# Tuning a minibinder against a DUF29 protein

The target is a DUF29 domain-containing protein from Cyanophyceae.

Target sequence: MEEIIELKQSIISQDWEKSLAIIEELEDMGRQDKLNNLQSFLVILLVHLIKVQVEKRVTKSWRNSIINSLLEIQKRNHLGQKSHYIKKNCWQETFQEALPRALIKASQEIFEGIEVEDLIDSLDQETLRDTTFKLINETYNLKPLEIFDLIKNSFTISTKK

Starting binder: SRFTEDDFYDLMEIIVEAARFAGKGDEFDELADADPDEFKDFLKEHGLYDYDDYDDIDYYDLYLFALGILKSLVKKNMKLQKAKKSQ

Predicted starting complex, target first:
Amino acid sequence: MEEIIELKQSIISQDWEKSLAIIEELEDMGRQDKLNNLQSFLVILLVHLIKVQVEKRVTKSWRNSIINSLLEIQKRNHLGQKSHYIKKNCWQETFQEALPRALIKASQEIFEGIEVEDLIDSLDQETLRDTTFKLINETYNLKPLEIFDLIKNSFTISTKK
Amino acid sequence: SRFTEDDFYDLMEIIVEAARFAGKGDEFDELADADPDEFKDFLKEHGLYDYDDYDDIDYYDLYLFALGILKSLVKKNMKLQKAKKSQ
């Protein structure tokens, strides 16, 4: 990376102010990469929550995707011993960035494909957002097995086709 | 990820250089040839590792830990430079 090459030169030159500035830039880049990664798992979560709301059913596959995306969000959101990349109750911006992609992906899968506009018209976005934040906020206090149990109890597999 | 294995080894060299300038060469010289697993062991020995080995640490996590160490060493060098100017 060019920034790491520049950092090495600044350390050798003992330019500590420049070195600190480059380190802070590299830290920000690393945080942005983690945020993009978290956003990708949020997209997976949203796609399956949208499908559950619109199709009014839950499959094993969808429930597993909800569980796995929450577990990945939990695992990847840790920054050190007691810190998080995204703080509890601070998911609004990431949600807004993830939602358009999740709507497009869900529209391709619901009933073998529907128009995005029709999906948006049928979707209760307030309920989607509130459910999403409630589930994500549980990742701050629940152990992985407890998240698994929460989702199994909250999303009953549909017996009807 | 935009961070590579080469970037990791570059950061290890940079940490050692910064440590030597700060008079901490003996504490950090072992990192000069450290691979990712040896760096994880260093983090554990110094209480910088959050979890036991049950959670995977990827290059992103190692990269950010390395930057944290380097930042501390650079700040120490800044204090040492400031102290010399106060004479």

All structures and binding effects described here are computer predictions, not laboratory measurements.

## The binder's helices and connecting loop

The double mutation I14->L and K71->R is predicted to be binding-neutral. In the binder's first helix, leucine meets the same target residues as isoleucine: L7, K8 and I11. In the fourth helix, arginine loses touch with the target's I23 but keeps the salt bridges to E24 and E27. Both swaps preserve the chemistry, and the parent sequence stays.

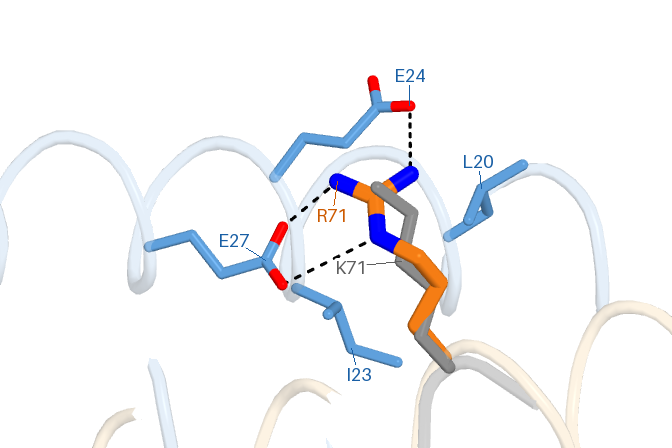
K71->R beside the target's L20, I23, E24 and E27, with the old side chain gray, the new one orange and target residues blue. These views use one predicted model apiece and draw its polar contacts as dashes; the description keeps to bonds found in a majority of the models.

Benchmarked against the parent sequence, the mutant with L11->P and D58->L ranks far lower for predicted binding and is dropped. Proline sits against the target's I4, which leucine only grazed, but it tends to disrupt helices. In the loop, L58 gives up a salt bridge to the target's K34. Either mutation could contribute, though a distorted first helix is a plausible cause.

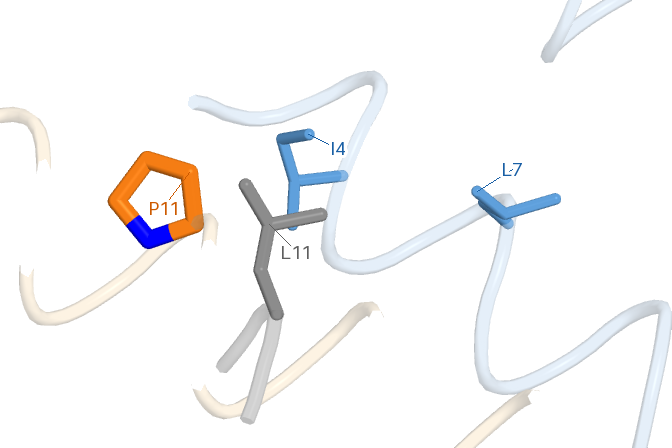
L11->P with the target's I4 and L7.

The mutant carrying D56->V and D58->E is expected to bind as well as the parent sequence, which is retained. Neither new loop residue holds a steady contact, so the faint touch on the target's K75 and the salt bridge to its K34 both disappear. That bridge seems dispensable, which points further toward proline in the previous mutant.

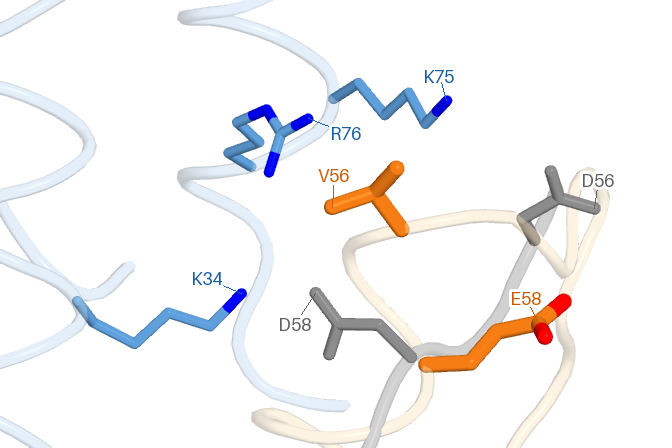
D56->V and D58->E near the target's K34, K75 and R76.

Two more loop mutations are made: Y51->F and Y54->M. The computed outcome is no change, and neither is kept. Without its hydroxyl, the ring at 51 leaves the target's H78 and only brushes Q81. Position 54 makes no lasting contact before or after.

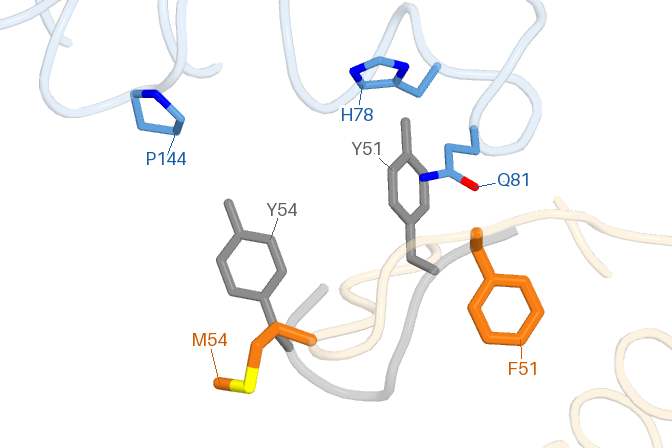
Y51->F and Y54->M with the target's H78, Q81 and P144.

## Around the target's W16

Our model suggests that N77->I does not affect recognition of the target, so it is set aside. Both side chains lie against the target's W16 from the binder's fourth helix. A greasier neighbor might seem to suit tryptophan, but it brings no evident benefit.

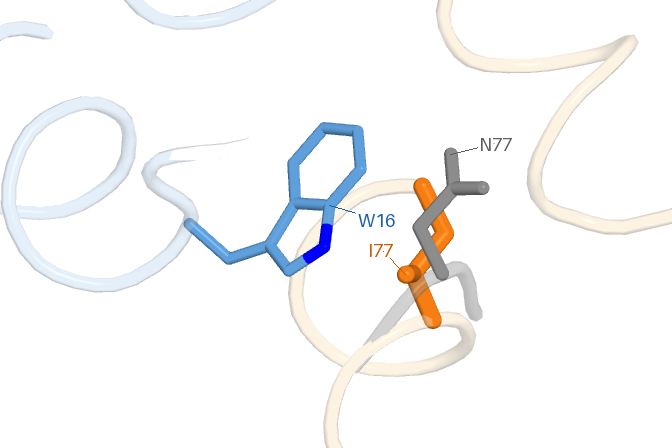
N77->I beside the target's W16.

With F21->Y, predicted binding comes out about equal to the parent sequence, which stays. This first-helix ring still meets the target's Q14 and W16. It gains a hydrogen bond to the backbone of I12 while losing contact with I11, and the two effects may cancel.

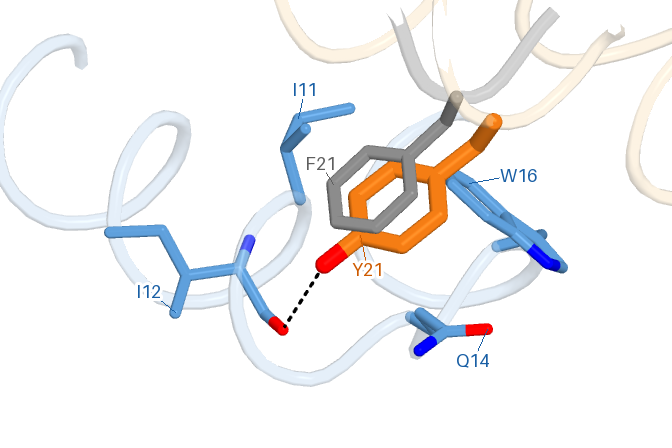
F21->Y among the target's I11, I12, Q14 and W16.

## Helical faces and the loop near the target's K75

The pair E13->Q and L64->Y is binding-neutral in the model and is not kept. Glutamine in the first helix cannot maintain the salt bridge to the target's K8. In the fourth helix, tyrosine trades leucine's contacts with the target's G30 and Y85 for one with L79. Position 64 apparently has room for a larger uncharged side chain.

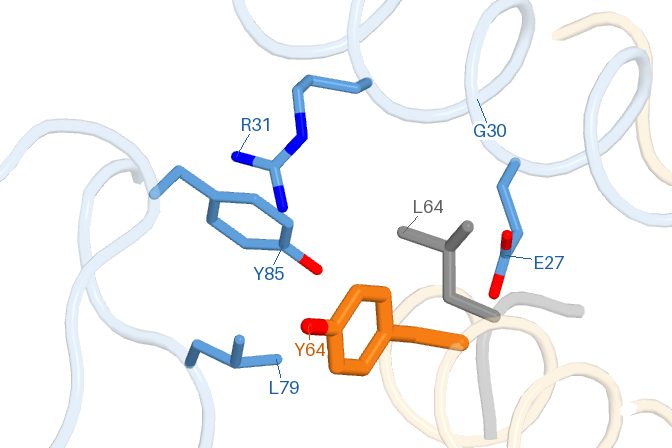
L64->Y with the target's E27, G30, R31, L79 and Y85.

Compared with the parent sequence, the mutant with D56->Y and N77->Q ranks higher for predicted binding and becomes the new parent. Aspartate 56 hardly reached the target's K75, whereas tyrosine rests against both K75 and R76. An aromatic ring suits these long, positively charged side chains and offers reach that valine lacked. Q77 keeps the contact with the target's W16. The new loop contact is a tempting explanation, but this mutant cannot separate the two mutations.

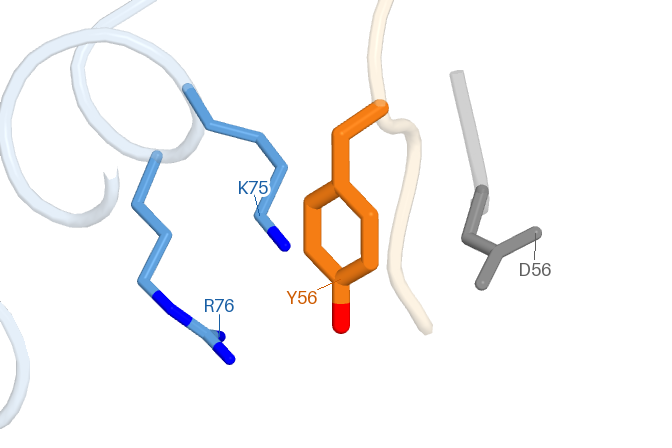
D56->Y beside the target's K75 and R76.

The mutant combining F21->L and G68->E is modelled as an equally effective binder and is not carried forward. Leucine retains the ring's contacts with the target's I11, Q14 and W16, so position 21 need not be aromatic. E68 brings a negative charge close to the target's E27, and the binder's K71 loses its bridge to E24, yet no net penalty appears.

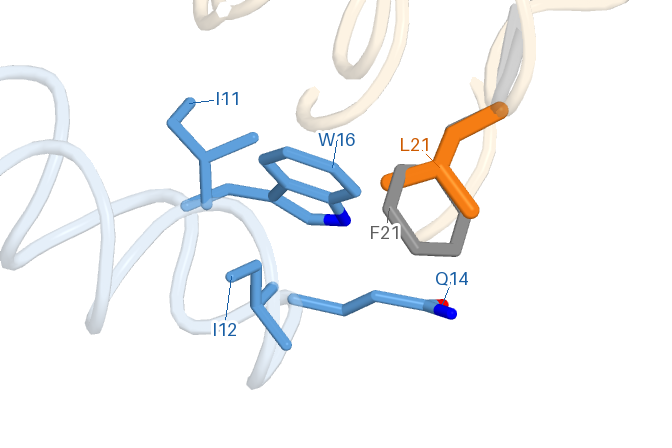
F21->L among the target's I11, I12, Q14 and W16.

Next come E13->Y and D50->Q. The predicted outcome is no change, and the parent sequence stands. Tyrosine replaces the salt bridge to the target's K8 with simple packing, while loop residue 50 stays against the target's Q81. Neither acidic charge looks essential.

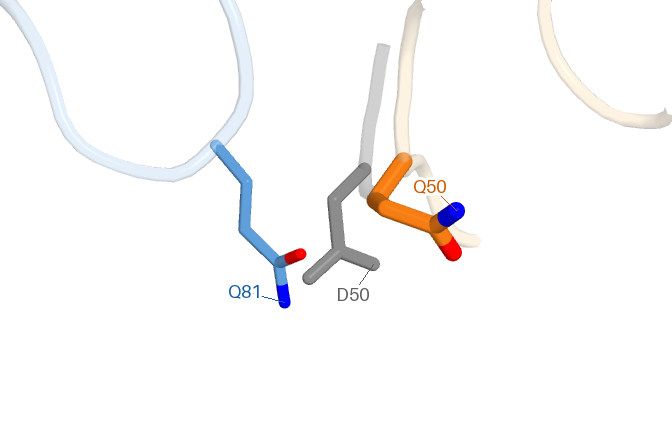
D50->Q beside the target's Q81.

## From the target's D33 along to W16

The model suggests that E13->H with Y60->W leaves recognition unchanged, so neither is adopted. Histidine loses hold of the target's K8. In the fourth helix, tryptophan swaps contact with the target's K34 for G30 and hydrogen-bonds to D33, while the binder's R2 loses its salt bridge to D33. The bigger ring seems only to redistribute contacts.

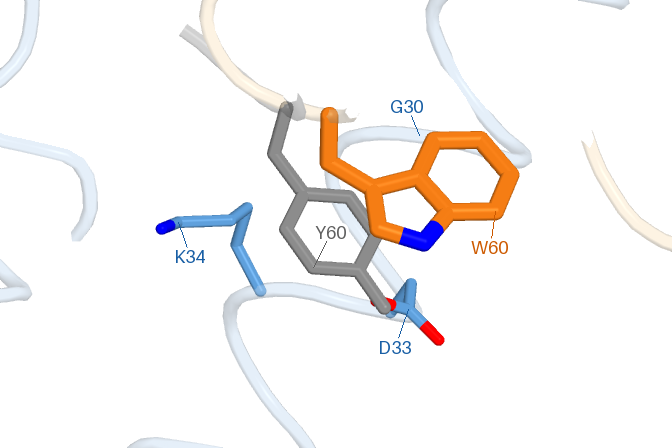
Y60->W with the target's G30, D33 and K34.

With Y49->V and V74->A, computed binding is about level with the parent sequence, which remains. Loop position 49 has no steady partner in either form. V74 touched the target's W16, S19, L20 and I23, while alanine reaches only L20. The contacts do not explain why so much packing can go without a cost.

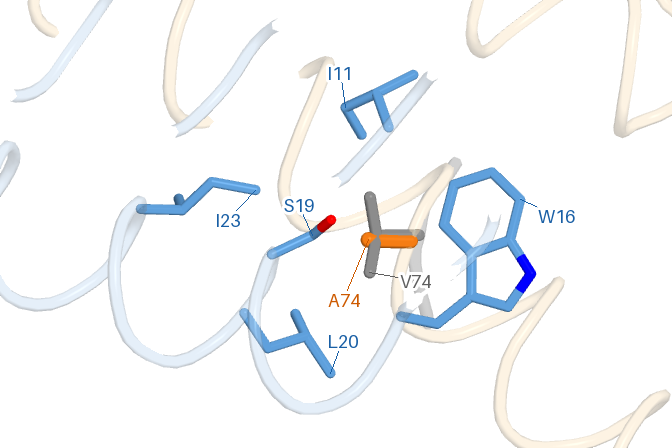
V74->A with the target's I11, W16, S19, L20 and I23.

Y60->T is a predicted gain for binding and joins the parent sequence. Tyrosine lay against the target's D33 and K34, whereas threonine fits against G30 and K34. The binder's F3 now reaches D33, and its Y49 hydrogen-bonds to the backbone of the target's G80, although a salt bridge from the binder's D58 to the target's R76 is lost. Tryptophan also touched G30 without a gain, so that contact alone is unlikely to be the reason. A compact side chain may instead let neighboring parts of the binder settle onto the target.

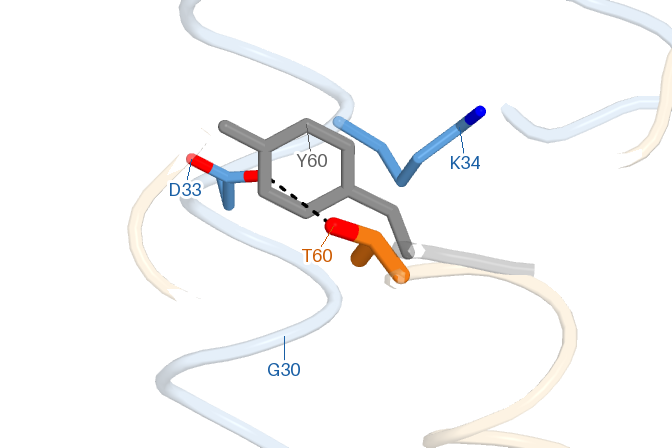
Y60->T with the target's G30, D33 and K34.

Set against this parent sequence, the G68->A mutant ranks equally for predicted binding and is not kept. Alanine generally favors helices more than glycine does, but both only skim the target's E27, and no other contacts change.

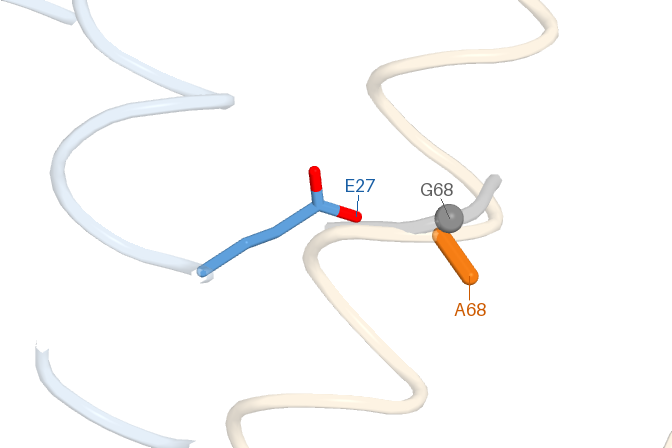
G68->A near the target's E27.

The mutant with L64->E and K71->N is predicted to be a far weaker binder and is discarded. E64 forms a salt bridge to the target's R31 and still touches Y85, but abandons E27 and G30. N71 offers a hydrogen bond to E27 in place of lysine's salt bridges to E24 and E27 and its packing against L20 and I23.

Earlier mutants tolerated tyrosine at 64 and arginine at 71. That suggests a need for uncharged bulk at the first position, a long positive side chain at the second, or both. The pair does not reveal which loss matters more.

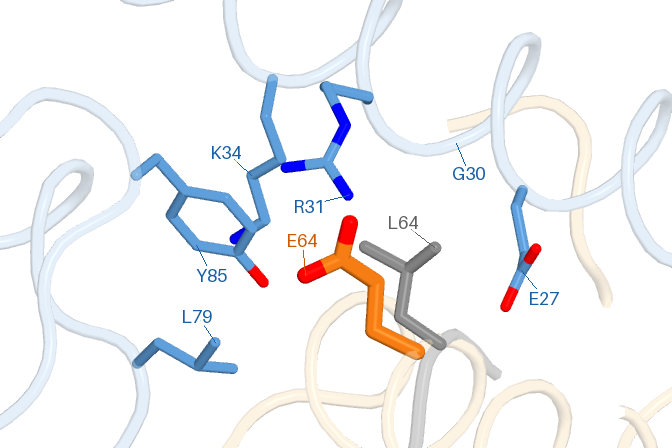
L64->E with the target's E27, G30, R31, K34, L79 and Y85.

## The rim of the interface

The mutations H46->R and Q77->N are made together. The modelled outcome is no change, so the parent sequence keeps H46 and Q77. Position 46, in the third helix, has no steady target contact either way, and N77 still meets the target's W16. Since restoring asparagine has no apparent cost, D56->Y probably supplied the earlier gain.

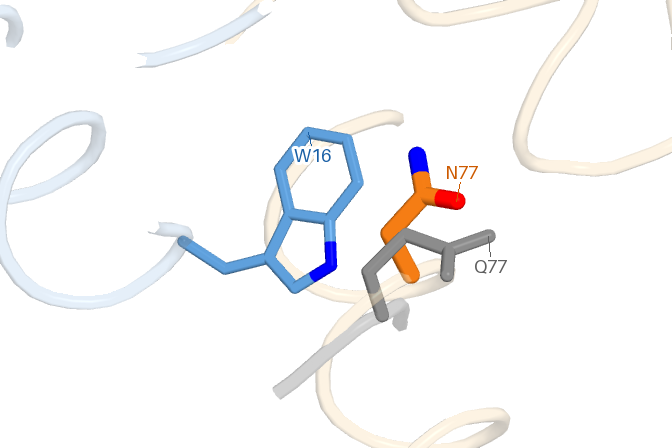
Q77->N beside the target's W16.

Our model suggests that R2->H with M78->W does not alter recognition, and both are left behind. Near the binder's N-terminus, histidine keeps the contact with the target's M29 and the backbone hydrogen bond to D33, and adds a further hydrogen bond to D33. At the far end of the fourth helix, tryptophan covers the same target residues as methionine: W16, E17 and L20.

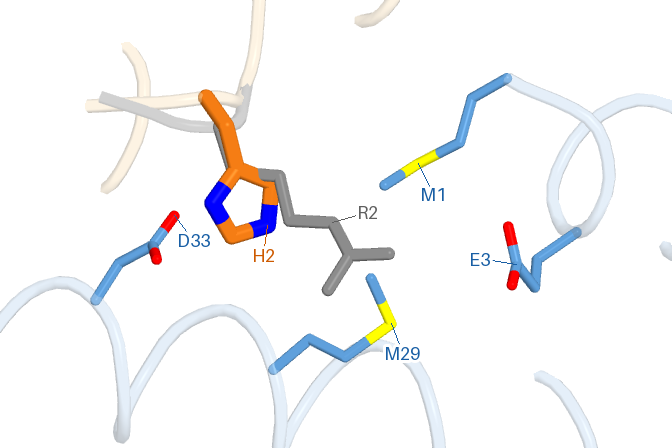
R2->H with the target's M1, E3, M29 and D33.

With E17->I in the binder's first helix, predicted binding matches the parent sequence, which stays. Isoleucine settles against the target's I11, which glutamate only grazed. The hydrophobic pairing is sensible, but seems to add little at this edge.

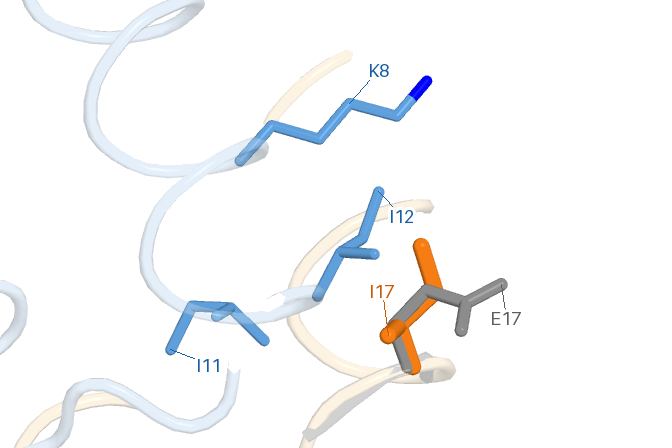
E17->I with the target's K8, I11 and I12.

## What the target wants

The best design overall carries D56->Y, Y60->T and N77->Q. Its predicted binding is far better than that of the starting binder, and its interface is modelled with confidence.

Final binder: SRFTEDDFYDLMEIIVEAARFAGKGDEFDELADADPDEFKDFLKEHGLYDYDDYDYIDYTDLYLFALGILKSLVKKQMKLQKAKKSQ

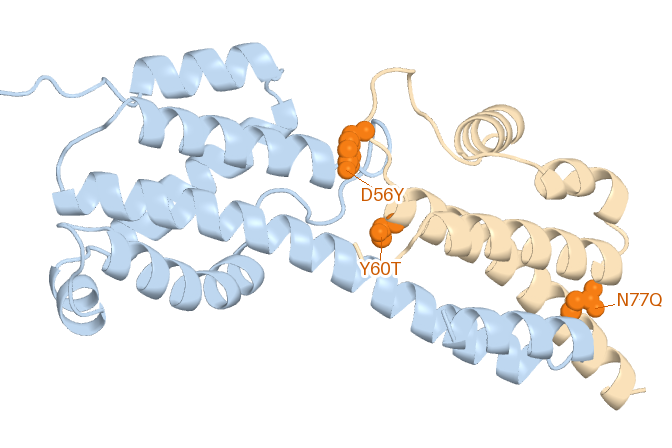
The final complex, with the target pale blue, the binder pale orange and side chains that differ from the start shown as orange spheres.

The predictions favor two binder helices presenting largely hydrophobic faces. In the first, I14, A18 and F21 cover the target from L7 to W16. In the fourth, Y63, L64, L67, L70, V74 and M78 meet a surface that includes the target's W16, L20, I23, L26 and G30. Several of these binder positions were never varied, so their role is inferred from contacts alone.

The clearest predicted preference is for compact threonine over a large ring at binder position 60, beside the target's G30 and K34. Tyrosine at 56, against the target's K75 and R76, is probably favored too. The results also support a bulky uncharged residue at 64 and lysine or arginine at 71, facing the target's E24 and E27. Binder positions 13, 21, 68 and 77 appear tolerant.

The predictions argue against proline within the first helix, and against an acid at 64 combined with a short neutral residue at 71, although both warnings come from double mutants. Extra hydrophobic bulk or hydrogen bonds at the rim bring no predicted reward.